Mutating a nanobody against a bacterial monooxygenase

The target is an antibiotic biosynthesis monooxygenase from Pseudomonadota: MIVLIGHFRLPADNVEAARAPITSVVSATRLEAGCVKYAYAEDPDDAGLFHVSEVWTDKASLDAHFASAHMKQWQADRQVLGMLDREITAYTTSSAEKL

The starting nanobody, numbered sequentially rather than by an antibody scheme: QVQLVESGGGLVQAGGSLRLSCTASGRTDDIIAYAWFRQAPGKERDRVSAISKDSGLTWYHDSVKGRFTISRDNAKNTVYLQMNSLKPEDTAVYYCAAVAEDGDGSDDTREYWGQGTQVTVSS

Modelled complex:
């Protein structure tokens, strides 16, 4: 499995305008084959900071995600919203254990 | 490669209107968003407005909200800035920008810039 962990920042004044674009990309992504988890969450103590957590079954599913129409749309929308400080790291995992 | 050419700048009296146009050429299918920036003498270049090419999502700087309207005509590869109720502080060189995807399967983008068009608002 591939785990993506990271964050991005939107200017605080743009967070409300981001709700519909974020809902759109998240809901479409959750329907993709190989999407196990997909979430953006605003930090409760830092307005405009969004934590990202994603889990994908394999590299091919993640590559298909990056080529999807809804990701291309999100790439455009996040530019308009003034996204900064985007840092996402992909971790290839050998095992997983439910706690 | 993307080339951008601005037009529609000029001299106008305060309270007047101008419409800026910017036409993109070259690999325009890669464009995902447009923006207008402005730079007054001695100041940094600031983003004025932006629009997502396909969704039409817009953004405006607070100093221009309610006065300026960004729009695009995707069939003509053209972005517009309708500037109404112009003020002397709107005087600047206005730059068109386009954001394009790299097309190499990455999440990376490139920015392309026009040469700018002068807008001068007299009192």
């Amino acid at each position: 499995m591939i785990v993506l962990i990271g964050h991005f920042r939107l200017p605080a004044d743009n967070v409300e305008a981001a709700r519909a674009p974020i809902t759109s990309v998240v809901s479409a992504t959750r329907l993709e084959a190989g999407c196990v988890k997909y979430a953006y969450a605003e930090d409760p103590d830092d307005a405009g900071l969004f934590h990202v957590s994603e889990v994908w079954t394999d590299k091919a599913s993640l590559d298909a995600h990056f080529a999807s129409a809804h990701m291309k749309q999100w790439q455009a929308d996040r530019q308009v919203l003034g996204m900064l400080d985007r840092e996402i790291t992909a971790y290839t995992t050998s095992s997983a254990e439910k706690l | 490669q993307v080339q951008l050419v601005e037009s529609g700048g000029g001299l106008v009296q305060a309270g007047g209107s101008l419409r800026l146009s910017c036409t993109a050429s070259g690999r325009t299918d890669d464009i995902i968003a447009y923006a207008w920036f402005r730079q007054a003498p001695g100041k940094e270049r600031d983003r004025v407005s932006a629009i997502s090419k396909d969704s039409g999502l817009t953004w405006y700087h607070d100093s221009v909200k309610g006065r300026f309207t960004i729009s695009r005509d995707n069939a003509k590869n053209t972005v517009y800035l309708q500037m109404n109720s112009l003020k002397p502080e709107d005087t600047a060189v206005y730059y068109c920008a386009a954001v394009a995807e790299d097309g190499d399967g990455s999440d990376d983008t490139r920015e392309y810039w026009g040469q700018g068009t002068q807008v001068t608002v007299s009192s």

All structures and outcomes here are computed predictions, and none has been tested experimentally.

1. The nanobody mutant p.Ser52Lys + p.Leu57Glu scores far below its parent, the starting design. In the parent's CDR2, Ser52 hydrogen-bonds to target Gln73 and Asp77, while Leu57 rests against target Pro21, Asp77, Val80 and Leu81. The mutant cannot be placed reliably. Lysine may be too long for the serine's site, and glutamate probably suits neither the hydrophobic patch nor the nearby aspartate.

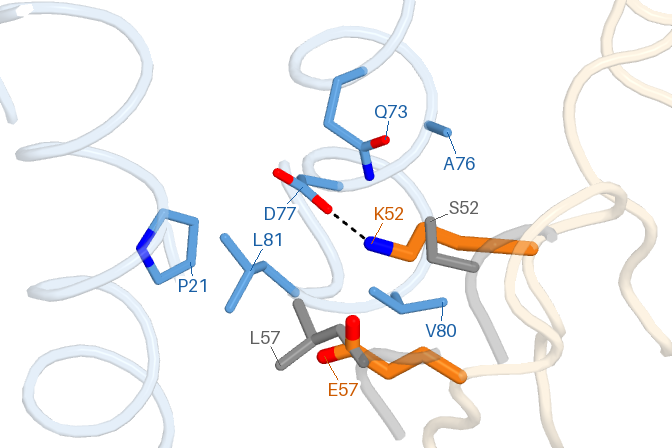
p.Ser52Lys + p.Leu57Glu near target Gln73, Asp77, Val80 and Leu81, with old side chains gray, new ones orange and target residues blue. Throughout, dashed lines are the polar contacts of just the one model drawn; a bond that most other predictions lack is treated as absent in the text.

2. With p.Thr58Trp + p.Asp107Glu, the design scores below the parent. Thr58 in CDR2 only grazes target Val80, but Asp107 in CDR3 hydrogen-bonds to target Gln75 and forms salt bridges with Arg78 and Arg86. Glutamate keeps the charge, yet the predicted arrangement becomes uncertain. Its extra length or the tryptophan's bulk could be responsible.

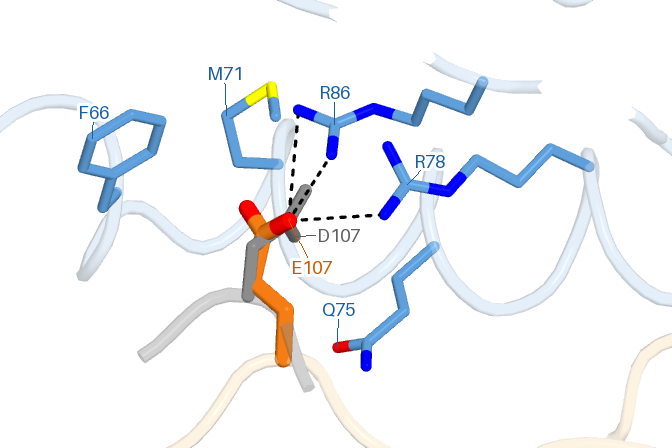
p.Asp107Glu with target Gln75, Arg78 and Arg86.

3. The pair p.Ile32Thr + p.Asp54Thr also scores below the parent. Ile32 in CDR1 lies against target Gln75 and Ala76, whereas the smaller, more polar threonine keeps only Ala76. In CDR2, Asp54 brushes target Gln73, and Thr54 merely brushes Gln73 and Ala76. Nonpolar contact seems to be lost with little in return.

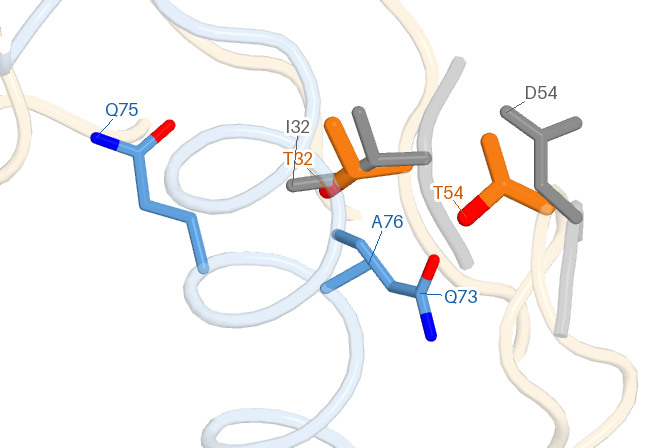
p.Ile32Thr + p.Asp54Thr beside target Gln73, Gln75 and Ala76.

4. Combining p.Ala50Ser + p.Ser55Thr gives a mutant that scores far below the parent. Within CDR2, Ala50 meets target Val80, and Ser55 hydrogen-bonds to target Gln73 and Asp77. No dependable complex emerges after these small changes. Serine may be too polar beside the valine, or threonine's added methyl may disturb the hydrogen bonds.

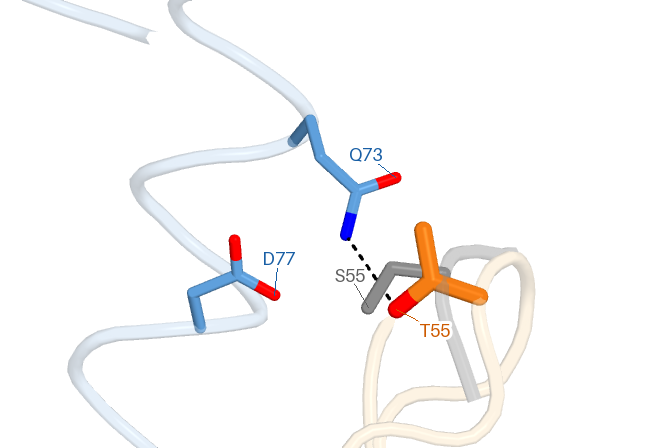
p.Ser55Thr with target Gln73 and Asp77.

5. The mutant p.Ser55Ala + p.Leu57His scores far below the parent. Alanine removes the hydroxyl that bonds to target Gln73 and Asp77, and histidine puts a polar ring where leucine covered target Val80 and Leu81. Either could unsettle CDR2, but the modelled complex is too uncertain to show new contacts.

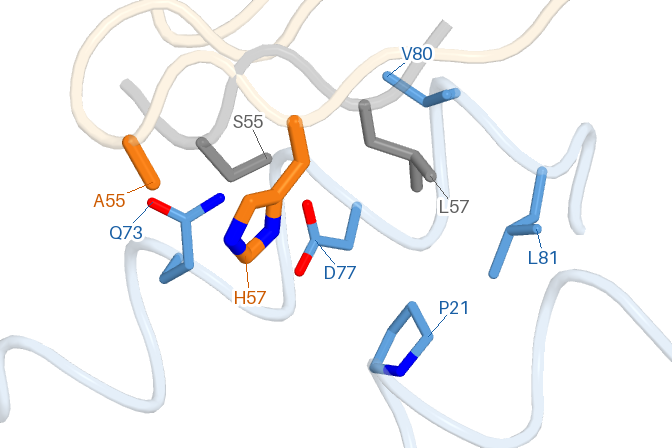
p.Ser55Ala + p.Leu57His near target Gln73, Asp77, Val80 and Leu81.

6. Introducing p.Ser52His + p.Thr109Asn leaves the design scoring far below the parent, with no trustworthy placement on the target. Thr109 in CDR3 only skims target Gln75 and Gln79, so suspicion falls more on Ser52. As with lysine, a larger side chain may not fit where serine nestles against target Ala76 and bonds to Gln73 and Asp77.

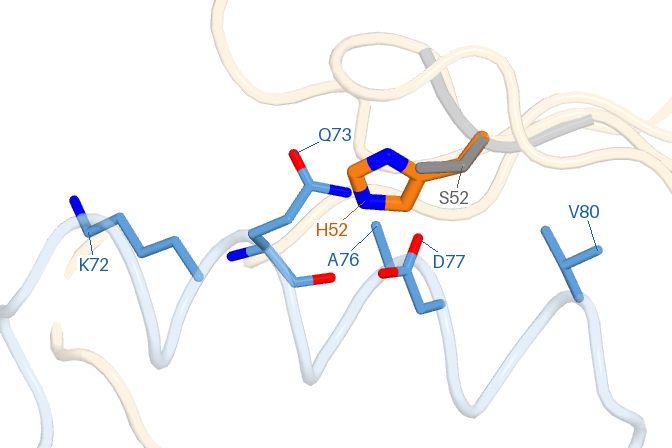
p.Ser52His, overlaid on the parent's pose, near target Gln73, Ala76 and Asp77.

7. The mutant p.Asp54Phe + p.Asp108Ser scores far above the parent. Where Asp54 hardly reached target Gln73, the phenylalanine lies against Lys72, Gln73 and Ala76. An aromatic ring suits the alanine's methyl and the carbon stems of the longer side chains along this helix. Position 108 in CDR3 grazes target Gln75 both before and after. The ring is the likelier cause, though shedding negative charge may also help. This mutant becomes the parent.

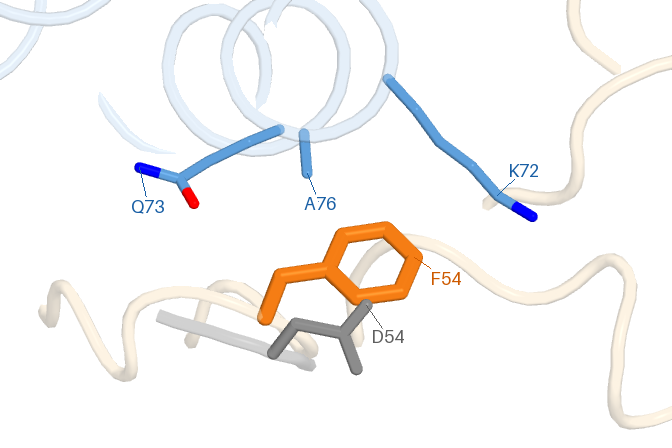
p.Asp54Phe with target Lys72, Gln73 and Ala76.

8. Against that new parent, p.Leu57Phe + p.Val99Glu scores far below. Phe57 keeps the leucine's contacts with target Asp77, Val80 and Leu81 and extends to Ala17 and Pro21. In CDR3, Glu99 rests on target Gln79 as valine did and adds a hydrogen bond to it. These gains do not explain the drop, which might reflect crowding by the ring or the cost of partly burying a charge.

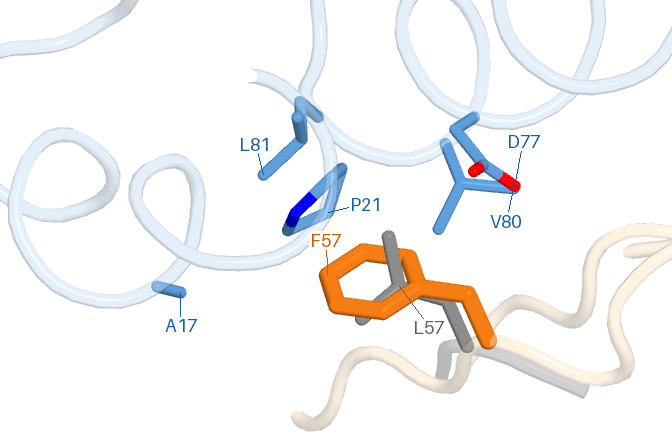
p.Leu57Phe among target Ala17, Pro21, Asp77, Val80 and Leu81.

9. With p.Ile32Trp + p.Glu101Tyr, the design scores far below the parent. Ile32 here touches target Lys72, Gln75 and Ala76, and tryptophan loses Lys72 despite its size. In CDR3, Glu101 forms a salt bridge with that same lysine, whereas the neutral tyrosine finds no lasting partner. A backbone hydrogen bond between the nanobody's Asp107 and target Gln75 also goes. Losing hold of Lys72 is a plausible cause.

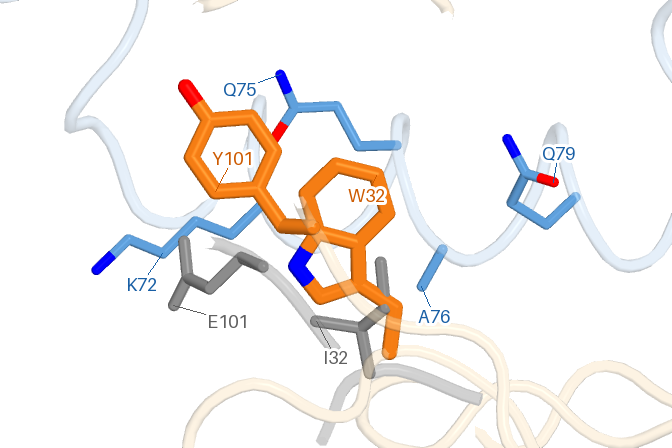
p.Ile32Trp + p.Glu101Tyr near target Lys72, Gln75 and Ala76.

10. The pair p.Ala50Pro + p.Phe54Tyr scores far below the parent. Pro50 still meets target Val80, and Tyr54 keeps the phenylalanine's contacts with target Lys72, Gln73 and Ala76, although the backbone bond between the nanobody's Asp107 and target Gln75 is lost. Such similar contacts explain little. Proline may strain the strand leading into CDR2, or the tyrosine's hydroxyl may be poorly accommodated.

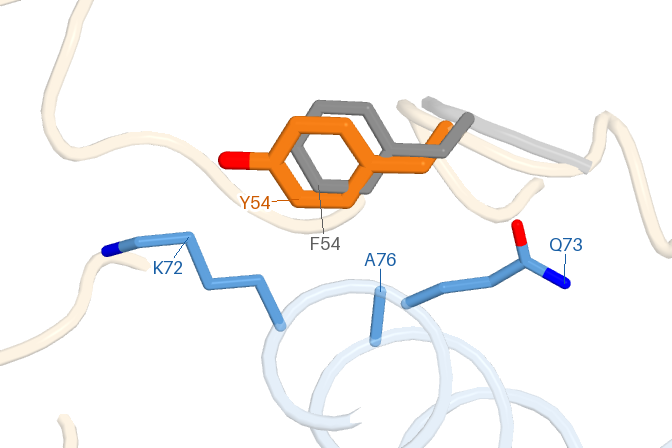
p.Phe54Tyr with target Lys72, Gln73 and Ala76.

11. The mutant p.Ile32Leu + p.Gly105Lys scores above the parent. Leucine keeps target Ala76 but gives up the isoleucine's contacts with Lys72 and Gln75. In CDR3, Gly105 brushed target Phe66, and Lys105 has no consistent partner. The contacts therefore do not account for the gain. The backbone bond between the nanobody's Asp107 and target Gln75 disappears here too, so its loss alone is unlikely to explain the previous two results. Both mutations are carried forward.

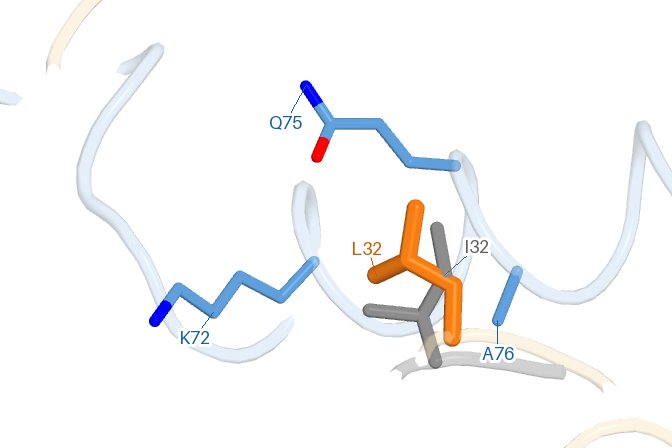
p.Ile32Leu beside target Lys72, Gln75 and Ala76.

12. Adding p.Val99Ala + p.Arg110Tyr, both in CDR3, yields a mutant that scores above the parent. Alanine retains the valine's contact with target Gln79, and Tyr110 settles against that glutamine, whereas Arg110 had no stable contact. The nanobody's Ala33 now touches Gln79 too, and its Lys105 hydrogen-bonds to it. Its Ser106 pairs backbone to backbone with target Asp85, while its Asp107 gives up the salt bridge to target Arg86. A smaller side chain and a new ring appear to let CDR3 resettle around Gln79. This is the new parent.

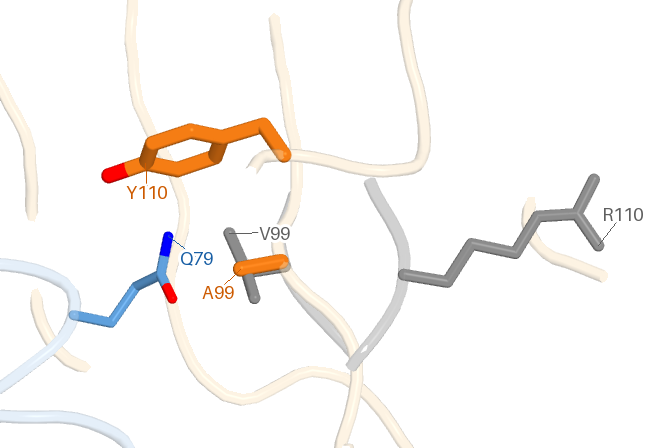
p.Val99Ala + p.Arg110Tyr around target Gln79.

13. The mutant p.Ser52Glu + p.Glu101Arg scores far below the parent. Ser52 hydrogen-bonds to target Asp77, and Glu101 forms a salt bridge with target Lys72. Each mutation sets a like charge beside the former partner, so repulsion is a reasonable guess, although the mutant has no reliable predicted position. Acidic, basic and aromatic replacements of Ser52 have all been in mutants that fared poorly, which hints at a size limit.

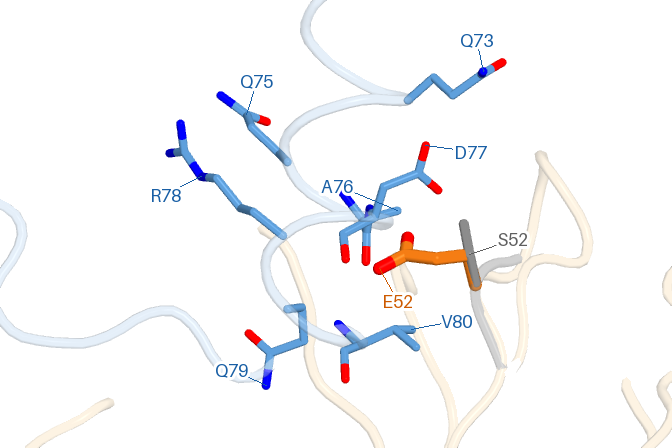
p.Ser52Glu, overlaid on the parent's pose, near target Gln73, Ala76, Asp77 and Val80.

14. With p.Leu57Asn + p.Lys105Tyr, the design scores far below the parent. Asn57 hydrogen-bonds to target Asp77 but abandons the leucine's contacts with Val80 and Leu81, and the nanobody's Ser52 sits less snugly against Asp77. Tyr105 loses the lysine's bond to target Gln79 and only skims Met83 and Arg86. The new polar contact probably cannot repay the uncovering of a hydrophobic patch.

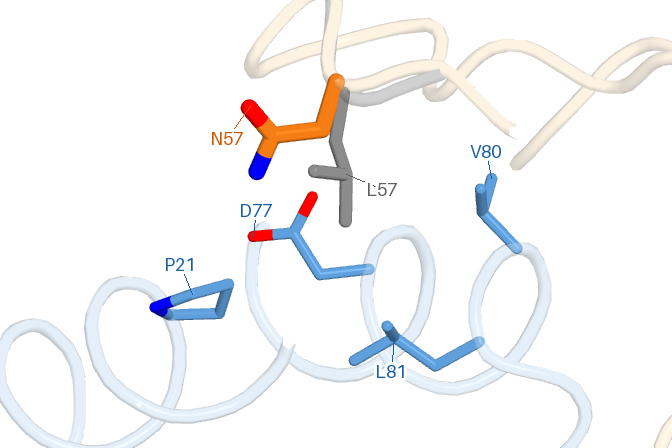
p.Leu57Asn near target Asp77, Val80 and Leu81.

15. The CDR3 pair p.Gly103Ser + p.Tyr110His scores below the parent. Gly103 makes a backbone hydrogen bond to target Arg86 and Tyr110 leans on target Gln79, but neither replacement keeps a persistent contact. The nanobody's Lys105 loses Gln79, and its Ser106 loses backbone pairing with target Asp85 and Arg86. Its Asp107 returns to the starting partners, target Gln75, Arg78 and Arg86. The loop seems to slip toward its earlier arrangement, perhaps for want of glycine's flexibility or tyrosine's larger ring.

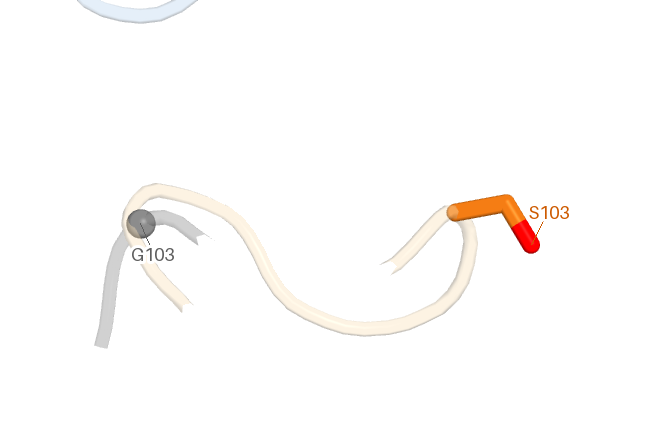
p.Gly103Ser, with the parent nanobody overlaid on the mutant's pose and no target residue near enough to draw.

16. The mutant p.Leu57Met + p.Ser106Thr scores about level with the parent, which is retained. Methionine, flexible and hydrophobic, covers target Asp77, Val80 and Leu81 as leucine does. Thr106 preserves the backbone pairing with target Asp85 and Arg86 and adds some contact with Asp85. Both changes seem tolerated because they keep the chemistry each position already supplies.

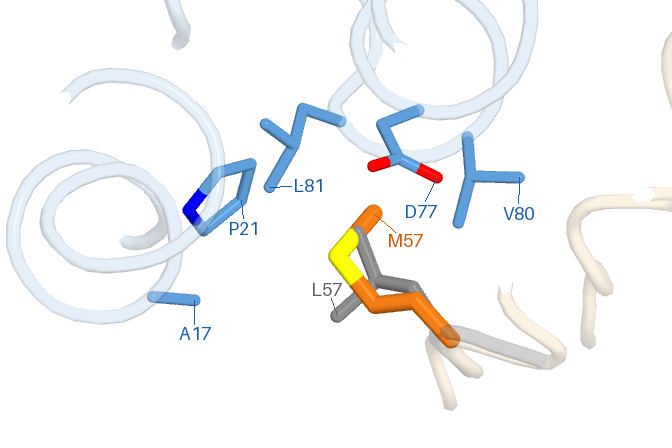
p.Leu57Met with target Asp77, Val80 and Leu81.

17. Introducing p.Ser55Glu + p.Ser108Arg produces a mutant that scores far below the parent. Glu55 loses the serine's bond to target Asp77, which it would tend to repel, and only grazes Gln73. In this parent, Ser108 fits against target Gln79 and Gly82 and bonds to the Met83 backbone through both its hydroxyl and its main chain, whereas arginine merely brushes Gln79. The nanobody's Ser52, Lys105 and Ser106 also lose contacts. Both serine sites appear too tight for long, charged side chains.

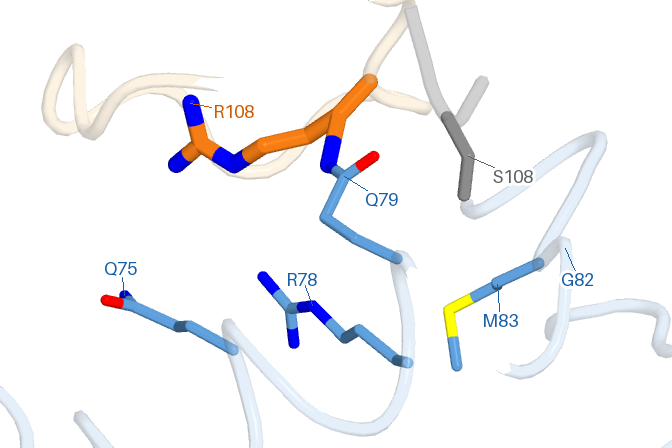
p.Ser108Arg near target Gln79, Gly82 and Met83.

18. The pair p.Leu57Phe + p.Ser108Asn scores below the parent. Phenylalanine again reaches target Ala17 and Pro21 and keeps Val80 and Leu81, but it leaves Asp77. Asn108 retains target Gly82 and the main-chain pairing with Met83, while its side chain bonds to the backbone of Gln79 instead of Met83. Next door, the nanobody's Asp107 lets go of target Leu84 and the Asp85 backbone, suggesting that even modest added bulk can displace the loop.

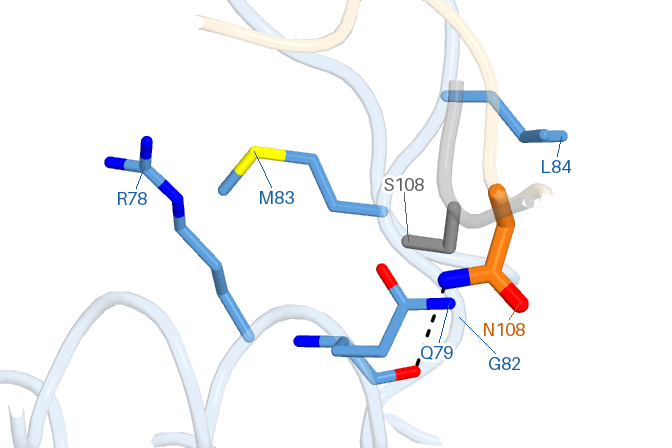
p.Ser108Asn among target Gln79, Gly82, Met83 and Leu84.

19. With p.Ala99Ser + p.Tyr110Glu, the design scores below the parent. Ser99 keeps the alanine's contact with target Gln79 and adds a hydrogen bond, but Glu110 loses the tyrosine's hold on that residue. The nanobody's Ser106 and Asp107 move against target Phe66, with Asp107 bonding to target Gln75. As in the His110 mutant, Lys105 loses Gln79 and Ser106 loses its pairing with target Asp85 and Arg86. The repeated pattern suggests that Tyr110 helps hold CDR3 in place.

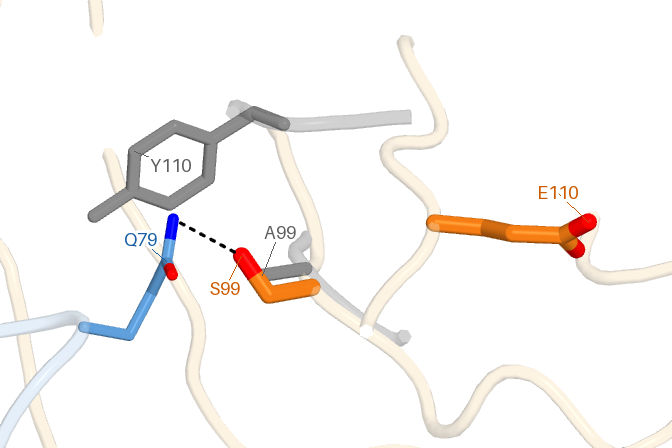
p.Ala99Ser + p.Tyr110Glu around target Gln79.

The best design overall is mutant 12, which scores far above the starting nanobody and has a confidently predicted interface. It carries p.Ile32Leu + p.Asp54Phe + p.Val99Ala + p.Gly105Lys + p.Asp108Ser + p.Arg110Tyr.

Its sequence is: QVQLVESGGGLVQAGGSLRLSCTASGRTDDILAYAWFRQAPGKERDRVSAISKFSGLTWYHDSVKGRFTISRDNAKNTVYLQMNSLKPEDTAVYYCAAAAEDGDKSDSTYEYWGQGTQVTVSS

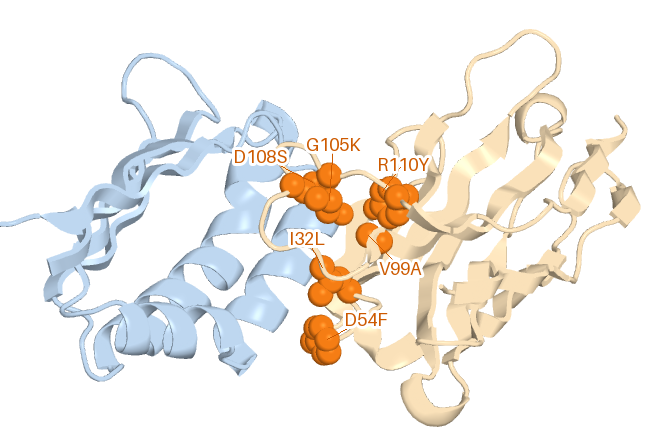
The whole final complex, with the target pale blue, the nanobody pale orange and the side chains that differ from the start as orange spheres.

The predictions favor a binder that covers the target's helical stretch from Lys72 to Leu81 and follows the adjoining loop to Arg86. Because mutations were always paired, the preferences at individual positions remain inferences.

Along the helix, the favored nanobody has phenylalanine at 54 against target Lys72, Gln73 and Ala76, leucine at 32 beside target Gln75 and Ala76, and glutamate at 101 opposite target Lys72. Small serines at 52 and 55 hydrogen-bond to target Asp77. The patch at target Val80 and Leu81 suits leucine or methionine at 57, with alanine at 50 meeting Val80. The nanobody's Arg47, which bonds to the backbone of target Gln79 and Val80, and its Trp59, which bonds to target Asn14, were never varied.

Around target Gln79, the predictions favor alanine at 99, tyrosine at 110 and a hydrogen bond from the nanobody's Lys105. The target loop is held largely through its backbone, by glycine at 103, serine or threonine at 106, aspartate at 107 and serine at 108.

They disfavor larger side chains at nanobody positions 52, 55 and 108, polar or aromatic ones at 57, replacement of Ala50 or Tyr110, and like charges facing target Lys72 or Asp77. An extra contact or hydrogen bond is not enough in itself, since several mutants gain one and still score below their parent.